Mutating a helical minibinder against a Clostridium Spo0A homolog

The site on this target, the stage 0 sporulation protein A homolog from Clostridium, poses a problem of mixed chemistry. Hydrophobic side chains from its helices and a nearby loop lie among lysines, asparagines and aspartates. A binder has to cover the greasy surface while accommodating the polar groups around it. All structures and binding effects described here are computed, and none is measured.

Target sequence: MDKNKLMSKILIVDDNNANILLLEKMLKISGYSNIKTLTDSRQVLDLYSVYEPDLILLDFRMPFMDGLEIIDSLNLSNSYKNTPIIMLSAENEKEYHEKALDKGALDFITKPFNYNDIISKIKSIL

Starting binder sequence: SSEELRELFEVLAKQVSRTSNPTIRSMLRRFEEMLDDEDADDESILQAATALVQALAEDERRRQ

Co-folded model of the target and the binder:
């Protein structure tokens, strides 16, 4: 295990507190120690510019701004560095996957979350 | 990690308190039993929590 990769900055954006905490605990148990979380979709750009994450886990359906709108806002931002984005999607949201890829999303994780699948995917990106 | 998983339990228990679905309440009970089991590993406990989160999401859709 590359210990420098465990210090990678991971941002989790999901309006559901249970999803956030579950993902955070899965990552911490795997050794990732630099994690920030947001439940308010409207705060993503500001936190991005300060935290400078190496990876964003981004829920699709959220109040105020959905995941596609957040990607659009990042693409318009002067501070966005094409940070890898993995979308968190329900099975019934697969119709939006092509749009997310066109906007720059790297990949998807389908709910319900599977610990080994999530960690394997994150290791392949970081 | 035991403290972290108990924090997860507390958050999920709060959400479970909002439904009378007996299957979901039973899932929470099993999750709590795993937390008290010295032989249960963190990955198994996380998978139980994952199933509970999914069941809560499905229950919310059915009440819509």
């Amino acid at each position: 295990m590359d210990k420098n990769k465990l210090m990678s900055k991971i941002l989790i954006v999901d309006d559901n507190n249970a999803n956030i905490l579950l993902l955070e605990k899965m990552l911490k148990i795997s050794g990732y120690s630099n994690i920030k979380t947001l439940t308010d979709s409207r705060q993503v750009l500001d936190l991005y510019s300060v935290y400078e994450p190496d990876l964003i886990l981004l829920d699709f359906r959220m109040p105020f701004m959905d995941g596609l709108e957040i990607i659009d806002s990042l693409n318009l931002s002067n501070s966005y560095k094409n940070t890898p984005i993995i979308m968190l999607s329900a099975e019934n949201e697969k119709e939006y996957h092509e749009k997310a890829l066109d906007k720059g999303a790297l990949d998807f994780i389908t709910k319900p979350f599977n610990y080994n699948d999530i960690i394997s995917k994150i290791k392949s990106i970081l | 990690s035991s403290e972290e998983l108990r924090e997860l339990f507390e958050v999920l228990a709060k959400q479970v308190s909002r439904t009378s679905n007996p299957t979901i309440r039973s899932m929470l009970r099993r999750f709590e039993e795993m937390l008290d089991d010295e032989d249960a590993d963190d990955e198994s406990i996380l998978q139980a929590a994952t199933a509970l989160v999914q069941a809560l999401a499905e229950d919310e859709r059915r009440r819509q």

The 64-residue binder meets the target with its first and third helices. Each trial mutates the best design so far and is compared with it.

Trial 1. The binder's Glu43, in helix 3, rests against the target's Tyr115 and hydrogen-bonds to its Asn116. Introduced into the binder, Glu43Ala gives a predicted affinity that is improved, and it is kept. Alanine still touches Tyr115, though the hydrogen bond is gone and the binder's Gln54 leaves the target's Pro112. Perhaps that bond did not repay the cost of holding a carboxylate beside an aromatic ring.

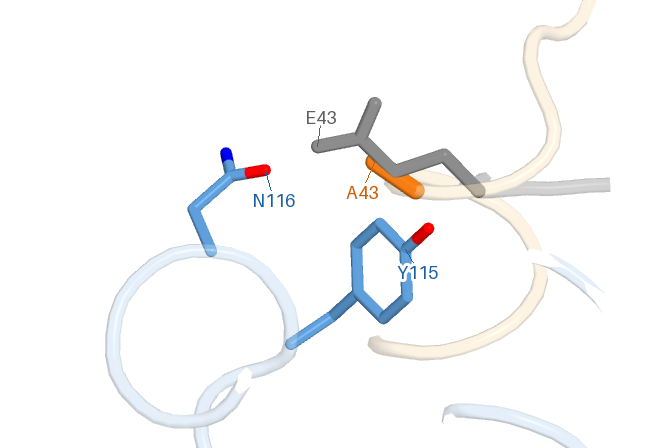
Glu43Ala beside the target's Tyr115 and Asn116, with the old side chain gray, the new one orange and target residues blue. Dashes in these pictures mark polar contacts in a single prediction; the description keeps to bonds found in a majority of the models.

Trial 2. In helix 1, the binder's Glu7 forms a salt bridge with the target's Lys25. Where Glu7Arg is made, modelled affinity falls steeply, so Glu7 stays. Arginine only grazes the target's Leu21, and the binder's Glu4 and Leu5 come away from the target's Ile29. The likely cause is that a positive charge now sits where the lysine had a negative partner.

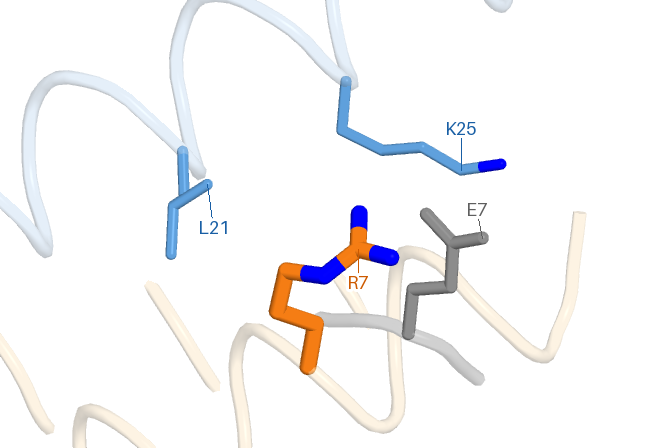
Glu7Arg with the target's Leu21 and Lys25.

Trial 3. Glu4Gln/Glu7Lys/Leu46Ile changes both binder glutamates that pair with the target's Lys25, along with a helix 3 leucine lying against the target's Met26, Ile29 and Tyr115. It seems from the prediction that this set is strongly unfavorable to binding, and it is dropped. Gln4 touches Lys25 without a salt bridge, Lys7 lies against the target's Leu21, and Ile46 trades Tyr115 for Lys25. Lost charge pairing would fit trial 2, but the isoleucine's share cannot be separated.

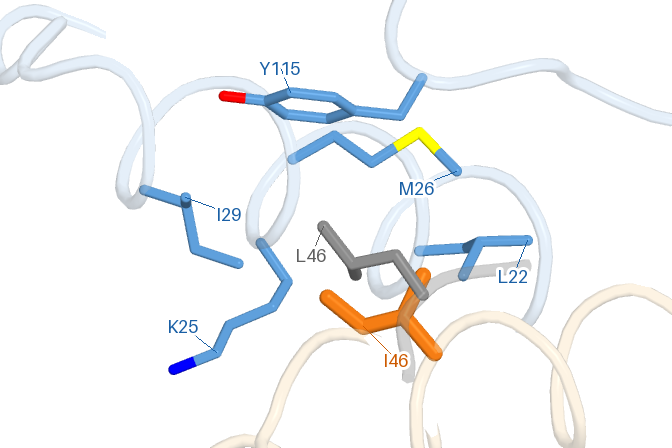
Leu46Ile among the target's Leu22, Lys25, Met26, Ile29 and Tyr115.

Trial 4. Here Glu4Val/Leu5Phe/Asp42Glu is examined. All three original binder residues touch the target's Ile29, and Glu4 also reaches its Lys25 and Lys28. Predicted binding is diminished, and the mutations are set aside. The binder shifts on the target: Val4 and Phe5 lie against Lys25, and Glu42 forms a salt bridge to it while the binder's Glu7 loses its own. The new ion pair apparently does not make up for the lost ones and the departure from Ile29.

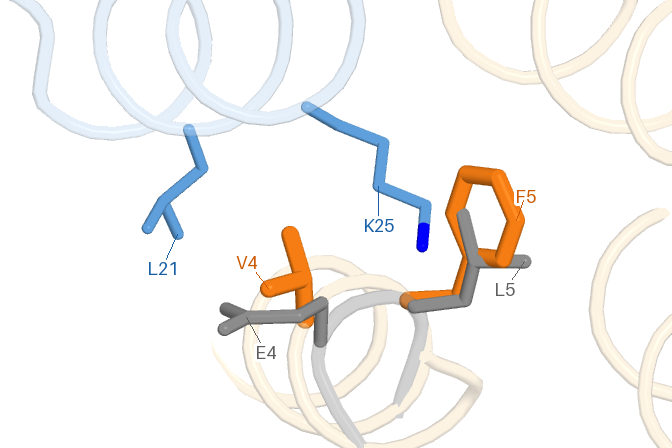
Glu4Val and Leu5Phe near the target's Leu21 and Lys25, with the old binder laid onto the new pose.

Trial 5. Glu7Ser/Gln47Lys replaces the binder's Glu7, paired with the target's Lys25, and its Gln47, hydrogen-bonded to the backbone of the target's Tyr115. I'd call the pair a heavy loser for predicted binding, and neither is kept. Ser7 hydrogen-bonds to Lys25, while Lys47 finds no lasting partner. A neutral hydroxyl may be a poor substitute for a carboxylate here, although either mutation could be responsible.

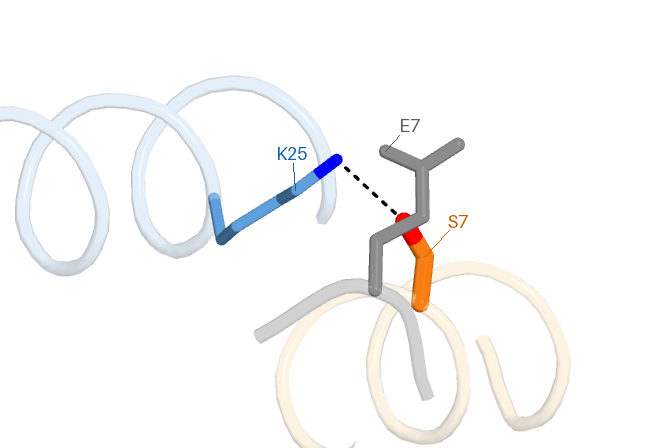
Glu7Ser with the target's Lys25.

Trial 6. The binder's Leu46 sits against the target's Met26, Ile29 and Tyr115. Here's my read on Leu46Phe from the model: probably a gain in affinity, and it joins the best design so far. The ring keeps those neighbors and also reaches the target's Leu22 and Lys25, while the binder's Thr50 gains a hydrogen bond to the backbone of the target's Phe113. The larger side chain plausibly covers this hydrophobic patch more fully in the present setting.

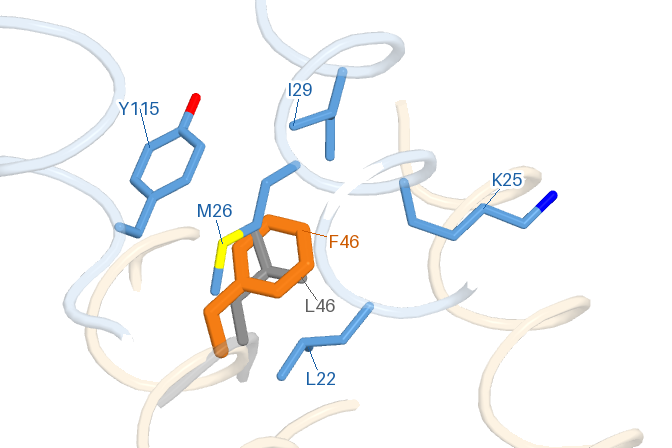
Leu46Phe among the target's Leu22, Lys25, Met26, Ile29 and Tyr115.

Trial 7. The binder's Gln15 and Ala57 only brush the target, at Ala18 and Asn16 respectively. Introduced together, Gln15Leu/Ala57Glu gives a computed affinity that is improved, and both are carried forward. Leu15 remains marginal, but Glu57 hydrogen-bonds to the target's Asn19 and forms a salt bridge with its Lys111. The binder's Arg61 also comes near the target's own Arg61, a like charge. The glutamate's new bonds are the likelier source of the gain, though neither mutation is tested alone.

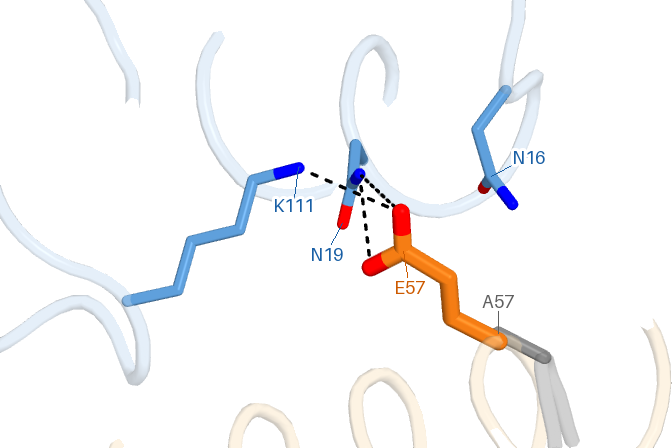
Ala57Glu with the target's Asn16, Asn19 and Lys111.

Trial 8. Glu4Lys/Val11Ile/Phe46Leu alters the binder's Glu4, paired with the target's Lys25, its Val11, resting on the target's Leu21, and its Phe46 in the hydrophobic patch. Where these are made, predicted affinity drops sharply, and they are discarded. The model cannot place the binder reliably, so there are no new contacts to read. Leucine served at position 46 earlier, which makes a lysine facing the target's Lys25 and Lys28 a reasonable suspect.

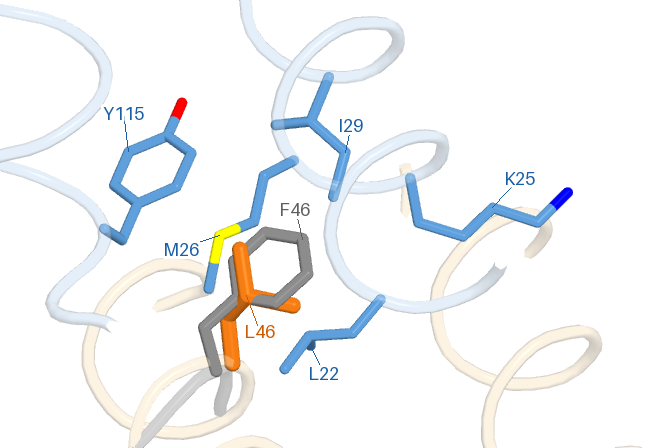
Phe46Leu with the target's Leu22, Lys25, Met26, Ile29 and Tyr115.

Trial 9. The binder's Leu5 and Asp42 both touch the target's Ile29, and its Arg61 lies near the target's Arg61. It seems that Leu5Trp/Asp42Ile/Arg61Asp is very unfavorable to modelled binding, so it is not retained. Trp5 contacts the target's Lys25 and Ile29, Ile42 contacts its Ile29 and Tyr115, and Asp61 has no stable partner. The binder's Glu7 loses its salt bridge, as in trial 4, so an aromatic residue at position 5 may disturb helix 1, though both trials include other mutations.

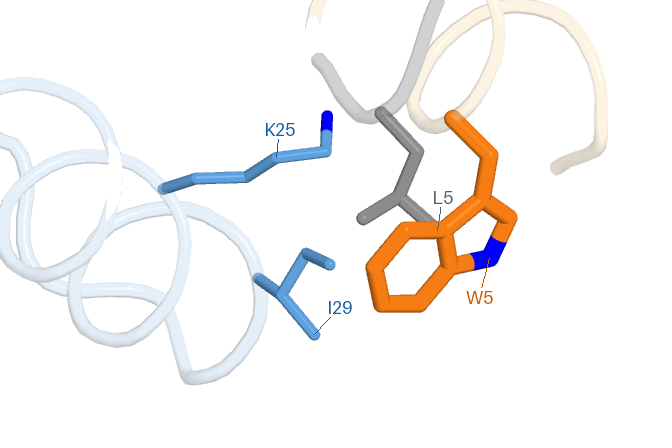
Leu5Trp beside the target's Lys25 and Ile29.

Trial 10. Here Ala43Gln/Phe46Glu is examined. The binder's Ala43 now just skims the target's Tyr115 and Asn116, while its Phe46 covers the patch around the target's Met26. Predicted binding is greatly diminished, and the pair is dropped. No trustworthy bound arrangement emerges. Forcing a carboxylate into hydrophobic surroundings is costly because it must shed its water, and this is the probable cause, though Gln43 may contribute.

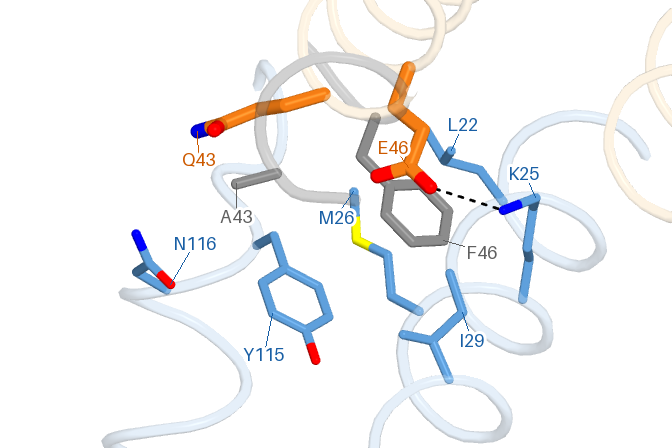
Ala43Gln and Phe46Glu with the target's Leu22, Lys25, Met26, Ile29, Tyr115 and Asn116.

Trial 11. The binder's Glu60, late in helix 3, makes only glancing contact with the target's Asn16. I'd call Glu60Gln neutral for predicted binding, and Glu60 stays. Glutamine touches Asn16 just as lightly, which suggests that the charge at this peripheral position matters little.

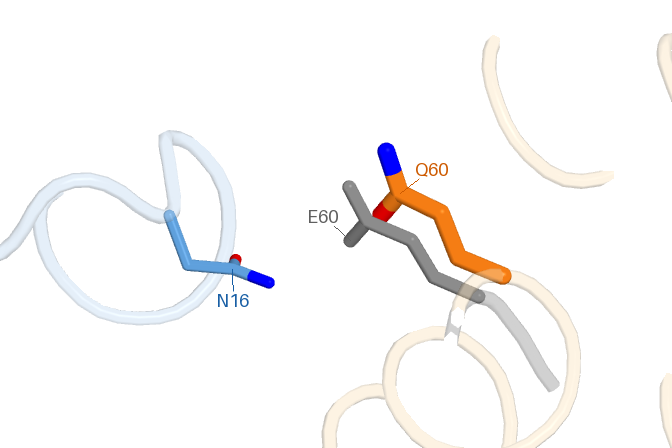
Glu60Gln near the target's Asn16.

Trial 12. Ser1, at the binder's amino terminus, lies at the fringe of the target's Ile29. My read on Ser1Asp from the model is that it probably makes no real difference, so it is not adopted. Aspartate has no persistent contact, and the Arg61 side chains of binder and target move apart. An added acid presumably does little without a partner in reach.

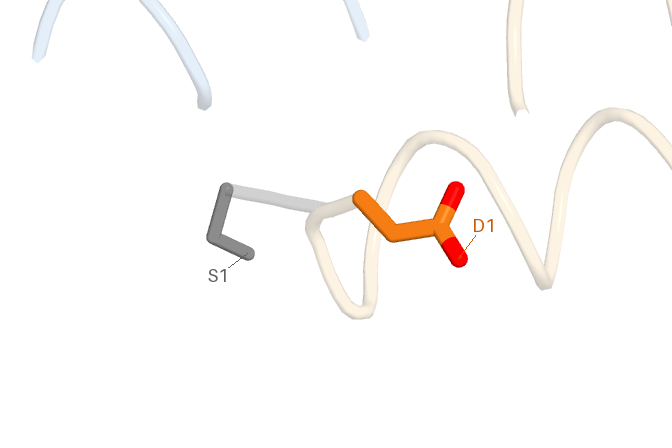
Ser1Asp, with the old binder laid onto the new pose and no target residue close enough to draw.

Trial 13. The binder's Ala51, in helix 3, has no regular contact with the target. Introduced into the binder, Ala51Phe gives a predicted affinity that is conserved, and alanine stays. The ring meets the target's Pro112. The binder's Arg61 pairs with the target's Asp15, but its Glu57 approaches the target's Asp14 and Asp59. These attractions and repulsions may cancel.

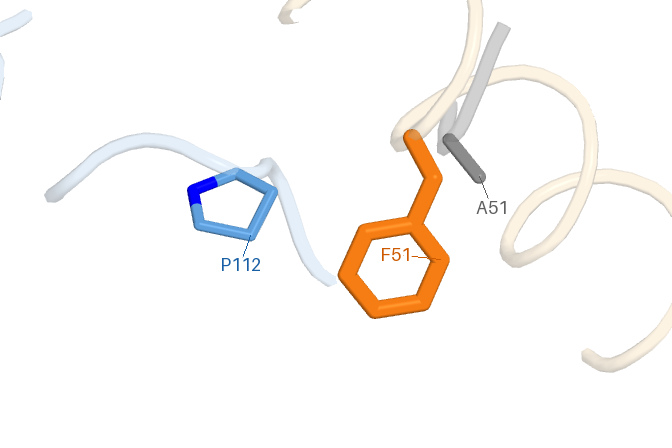
Ala51Phe beside the target's Pro112.

Trial 14. By now the binder's Gln47 no longer holds a steady contact with the target. Where Gln47Asn is made, computed affinity slips, and the mutation is set aside. Yet asparagine hydrogen-bonds to the backbone of the target's Tyr115, and the binder's Ala43 settles back against that tyrosine. The contacts do not explain the loss.

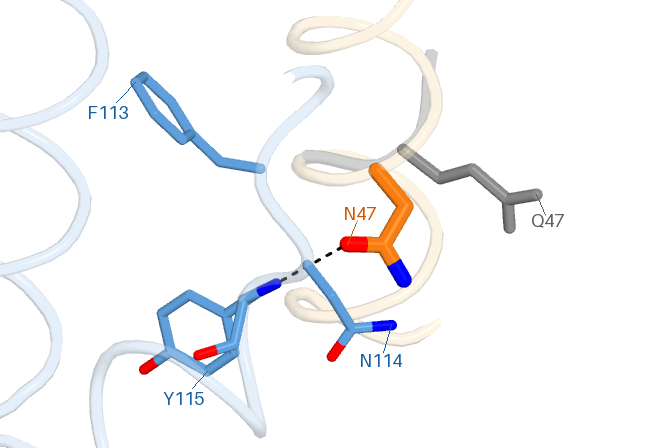
Gln47Asn with the target's Phe113, Asn114 and Tyr115.

Trial 15. The binder's Glu7 lies against the target's Lys25 and forms a salt bridge with it. It seems that Glu7Asp is inconsequential for predicted binding, and glutamate remains. The shorter acid keeps both interactions. Set beside the arginine, lysine and serine trials, this suggests that position 7 depends on negative charge more than on length.

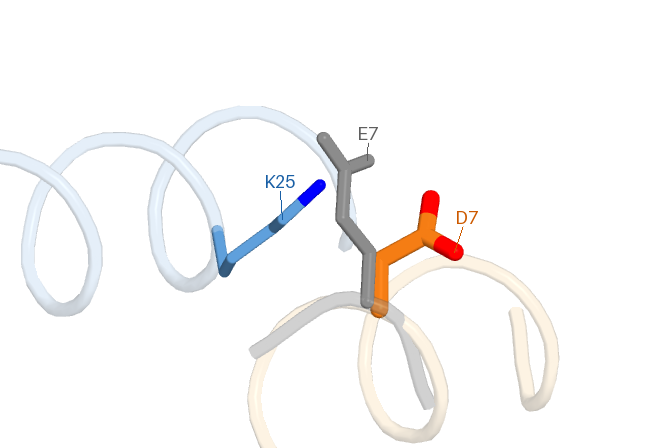
Glu7Asp with the target's Lys25.

Trial 16. Here Glu4Asp/Phe46Leu is examined. The binder's Glu4 touches the target's Lys25, Lys28 and Ile29, and its Phe46 spans the hydrophobic patch. Modelled binding is diminished, so neither is kept. Asp4 retains the salt bridge to Lys25 but loses Lys28. Leu46 no longer reaches the target's Leu22 or Lys25, and the binder's Thr50 loses its hydrogen bond. Undoing trial 6 could account for the decline, leaving the aspartate's effect uncertain.

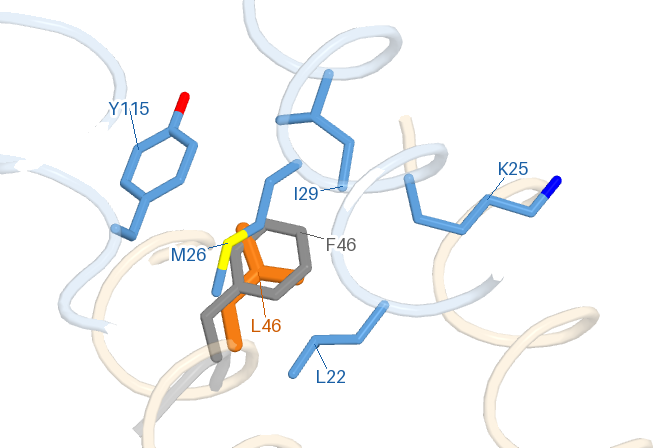
Phe46Leu among the target's Leu22, Lys25, Met26, Ile29 and Tyr115.

Trial 17. The binder's Leu8 rests on the target's Leu21 and Leu22. Its Thr50 touches the target's Leu22, Pro112 and Phe113, hydrogen-bonding to the backbone of the last. I'd call Leu8Val/Thr50Val a loser for predicted binding, and it is dropped. Both valines miss Leu22, as does the binder's Phe46, and Val50 has no hydroxyl for the hydrogen bond. The binder's Glu57 also loses its bond to the target's Asn19. Poorer coverage of Leu22 is one possible reason.

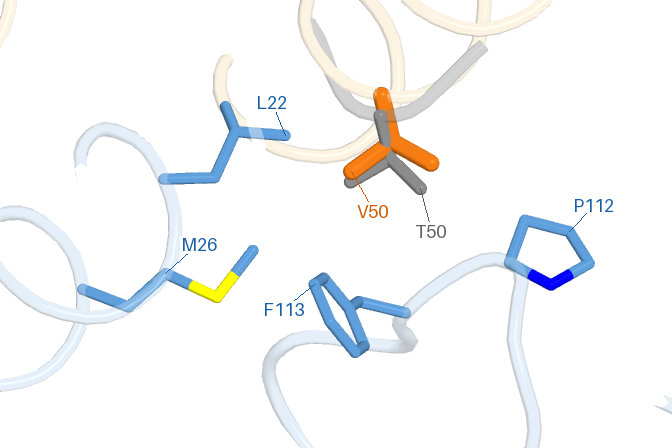
Thr50Val with the target's Leu22, Met26, Pro112 and Phe113.

Trial 18. Phe46Leu/Gln47Asn/Thr50Gly changes the binder's Phe46 in the hydrophobic patch, its unengaged Gln47, and its Thr50, bonded to the backbone of the target's Phe113. Here's my read on the prediction: probably a gain in affinity, and all three are kept. Leu46 contacts the target's Met26, Ile29 and Tyr115. Asn47 lies against the target's Asn114 and hydrogen-bonds to its Tyr115 backbone, while Gly50 makes only faint contact. The binder's Leu15 and Ala43 now sit against the target's Ala18 and Tyr115, respectively. Since Phe46 beat leucine earlier and Asn47 lost on its own, the gain appears to depend on context. Removing the threonine side chain may let helix 3 settle closer, but glycine is never tested alone.

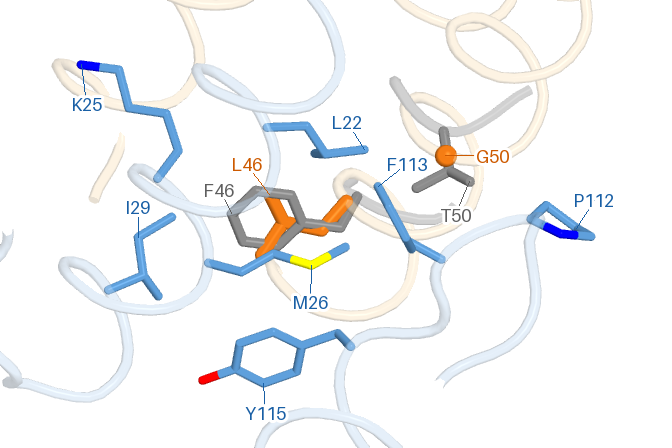
Phe46Leu and Thr50Gly with the target's Leu22, Lys25, Met26, Ile29, Pro112, Phe113 and Tyr115.

The design from trial 18 is the best overall. It carries Gln15Leu/Glu43Ala/Gln47Asn/Thr50Gly/Ala57Glu, with position 46 back to leucine. It is predicted to bind far better than the starting design, through a confidently modelled interface.

Final binder sequence: SSEELRELFEVLAKLVSRTSNPTIRSMLRRFEEMLDDEDADDASILNAAGALVQALEEDERRRQ

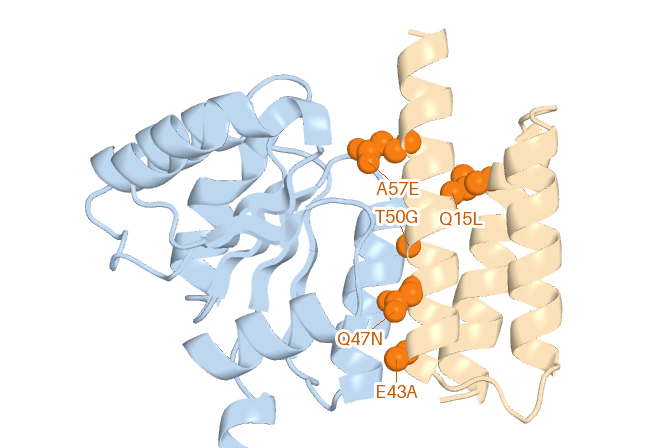
The final complex, with the target pale blue, the binder pale orange and side chains that differ from the start shown as orange spheres.

On helix 1, the predictions favor acids at binder positions 4 and 7, facing the target's Lys25, with either glutamate or aspartate serving at 7. Beside them, the binder's Leu5, Leu8, Val11 and Leu15 provide aliphatic cover for the target's Ile29, Leu22, Leu21 and Ala18.

On helix 3, they favor a hydrophobic residue at position 46 against the target's Met26, Ile29 and Tyr115: phenylalanine alongside Gln47 and Thr50, or, better, leucine alongside Asn47 and Gly50. Alanine suits position 43, next to Tyr115. The binder's Val53 covers the target's Ala18 and Leu22, and its Gln54 lies along the target's Lys111 and Pro112. Glutamate at 57 reaches the target's Asn19 and Lys111, despite nearby aspartates. The substitutions tried at binder positions 1, 51 and 60 make little predicted difference.

The predictions argue against a positive charge at binder position 7. With less certainty, because other mutations came along, they also disfavor losing the acid at 4, an aromatic residue at 5, a shorter side chain at 8 and a charge at 46. Positions 46, 47 and 50 are best judged together, since a residue that lowers predicted affinity in one setting can belong to the best design in another.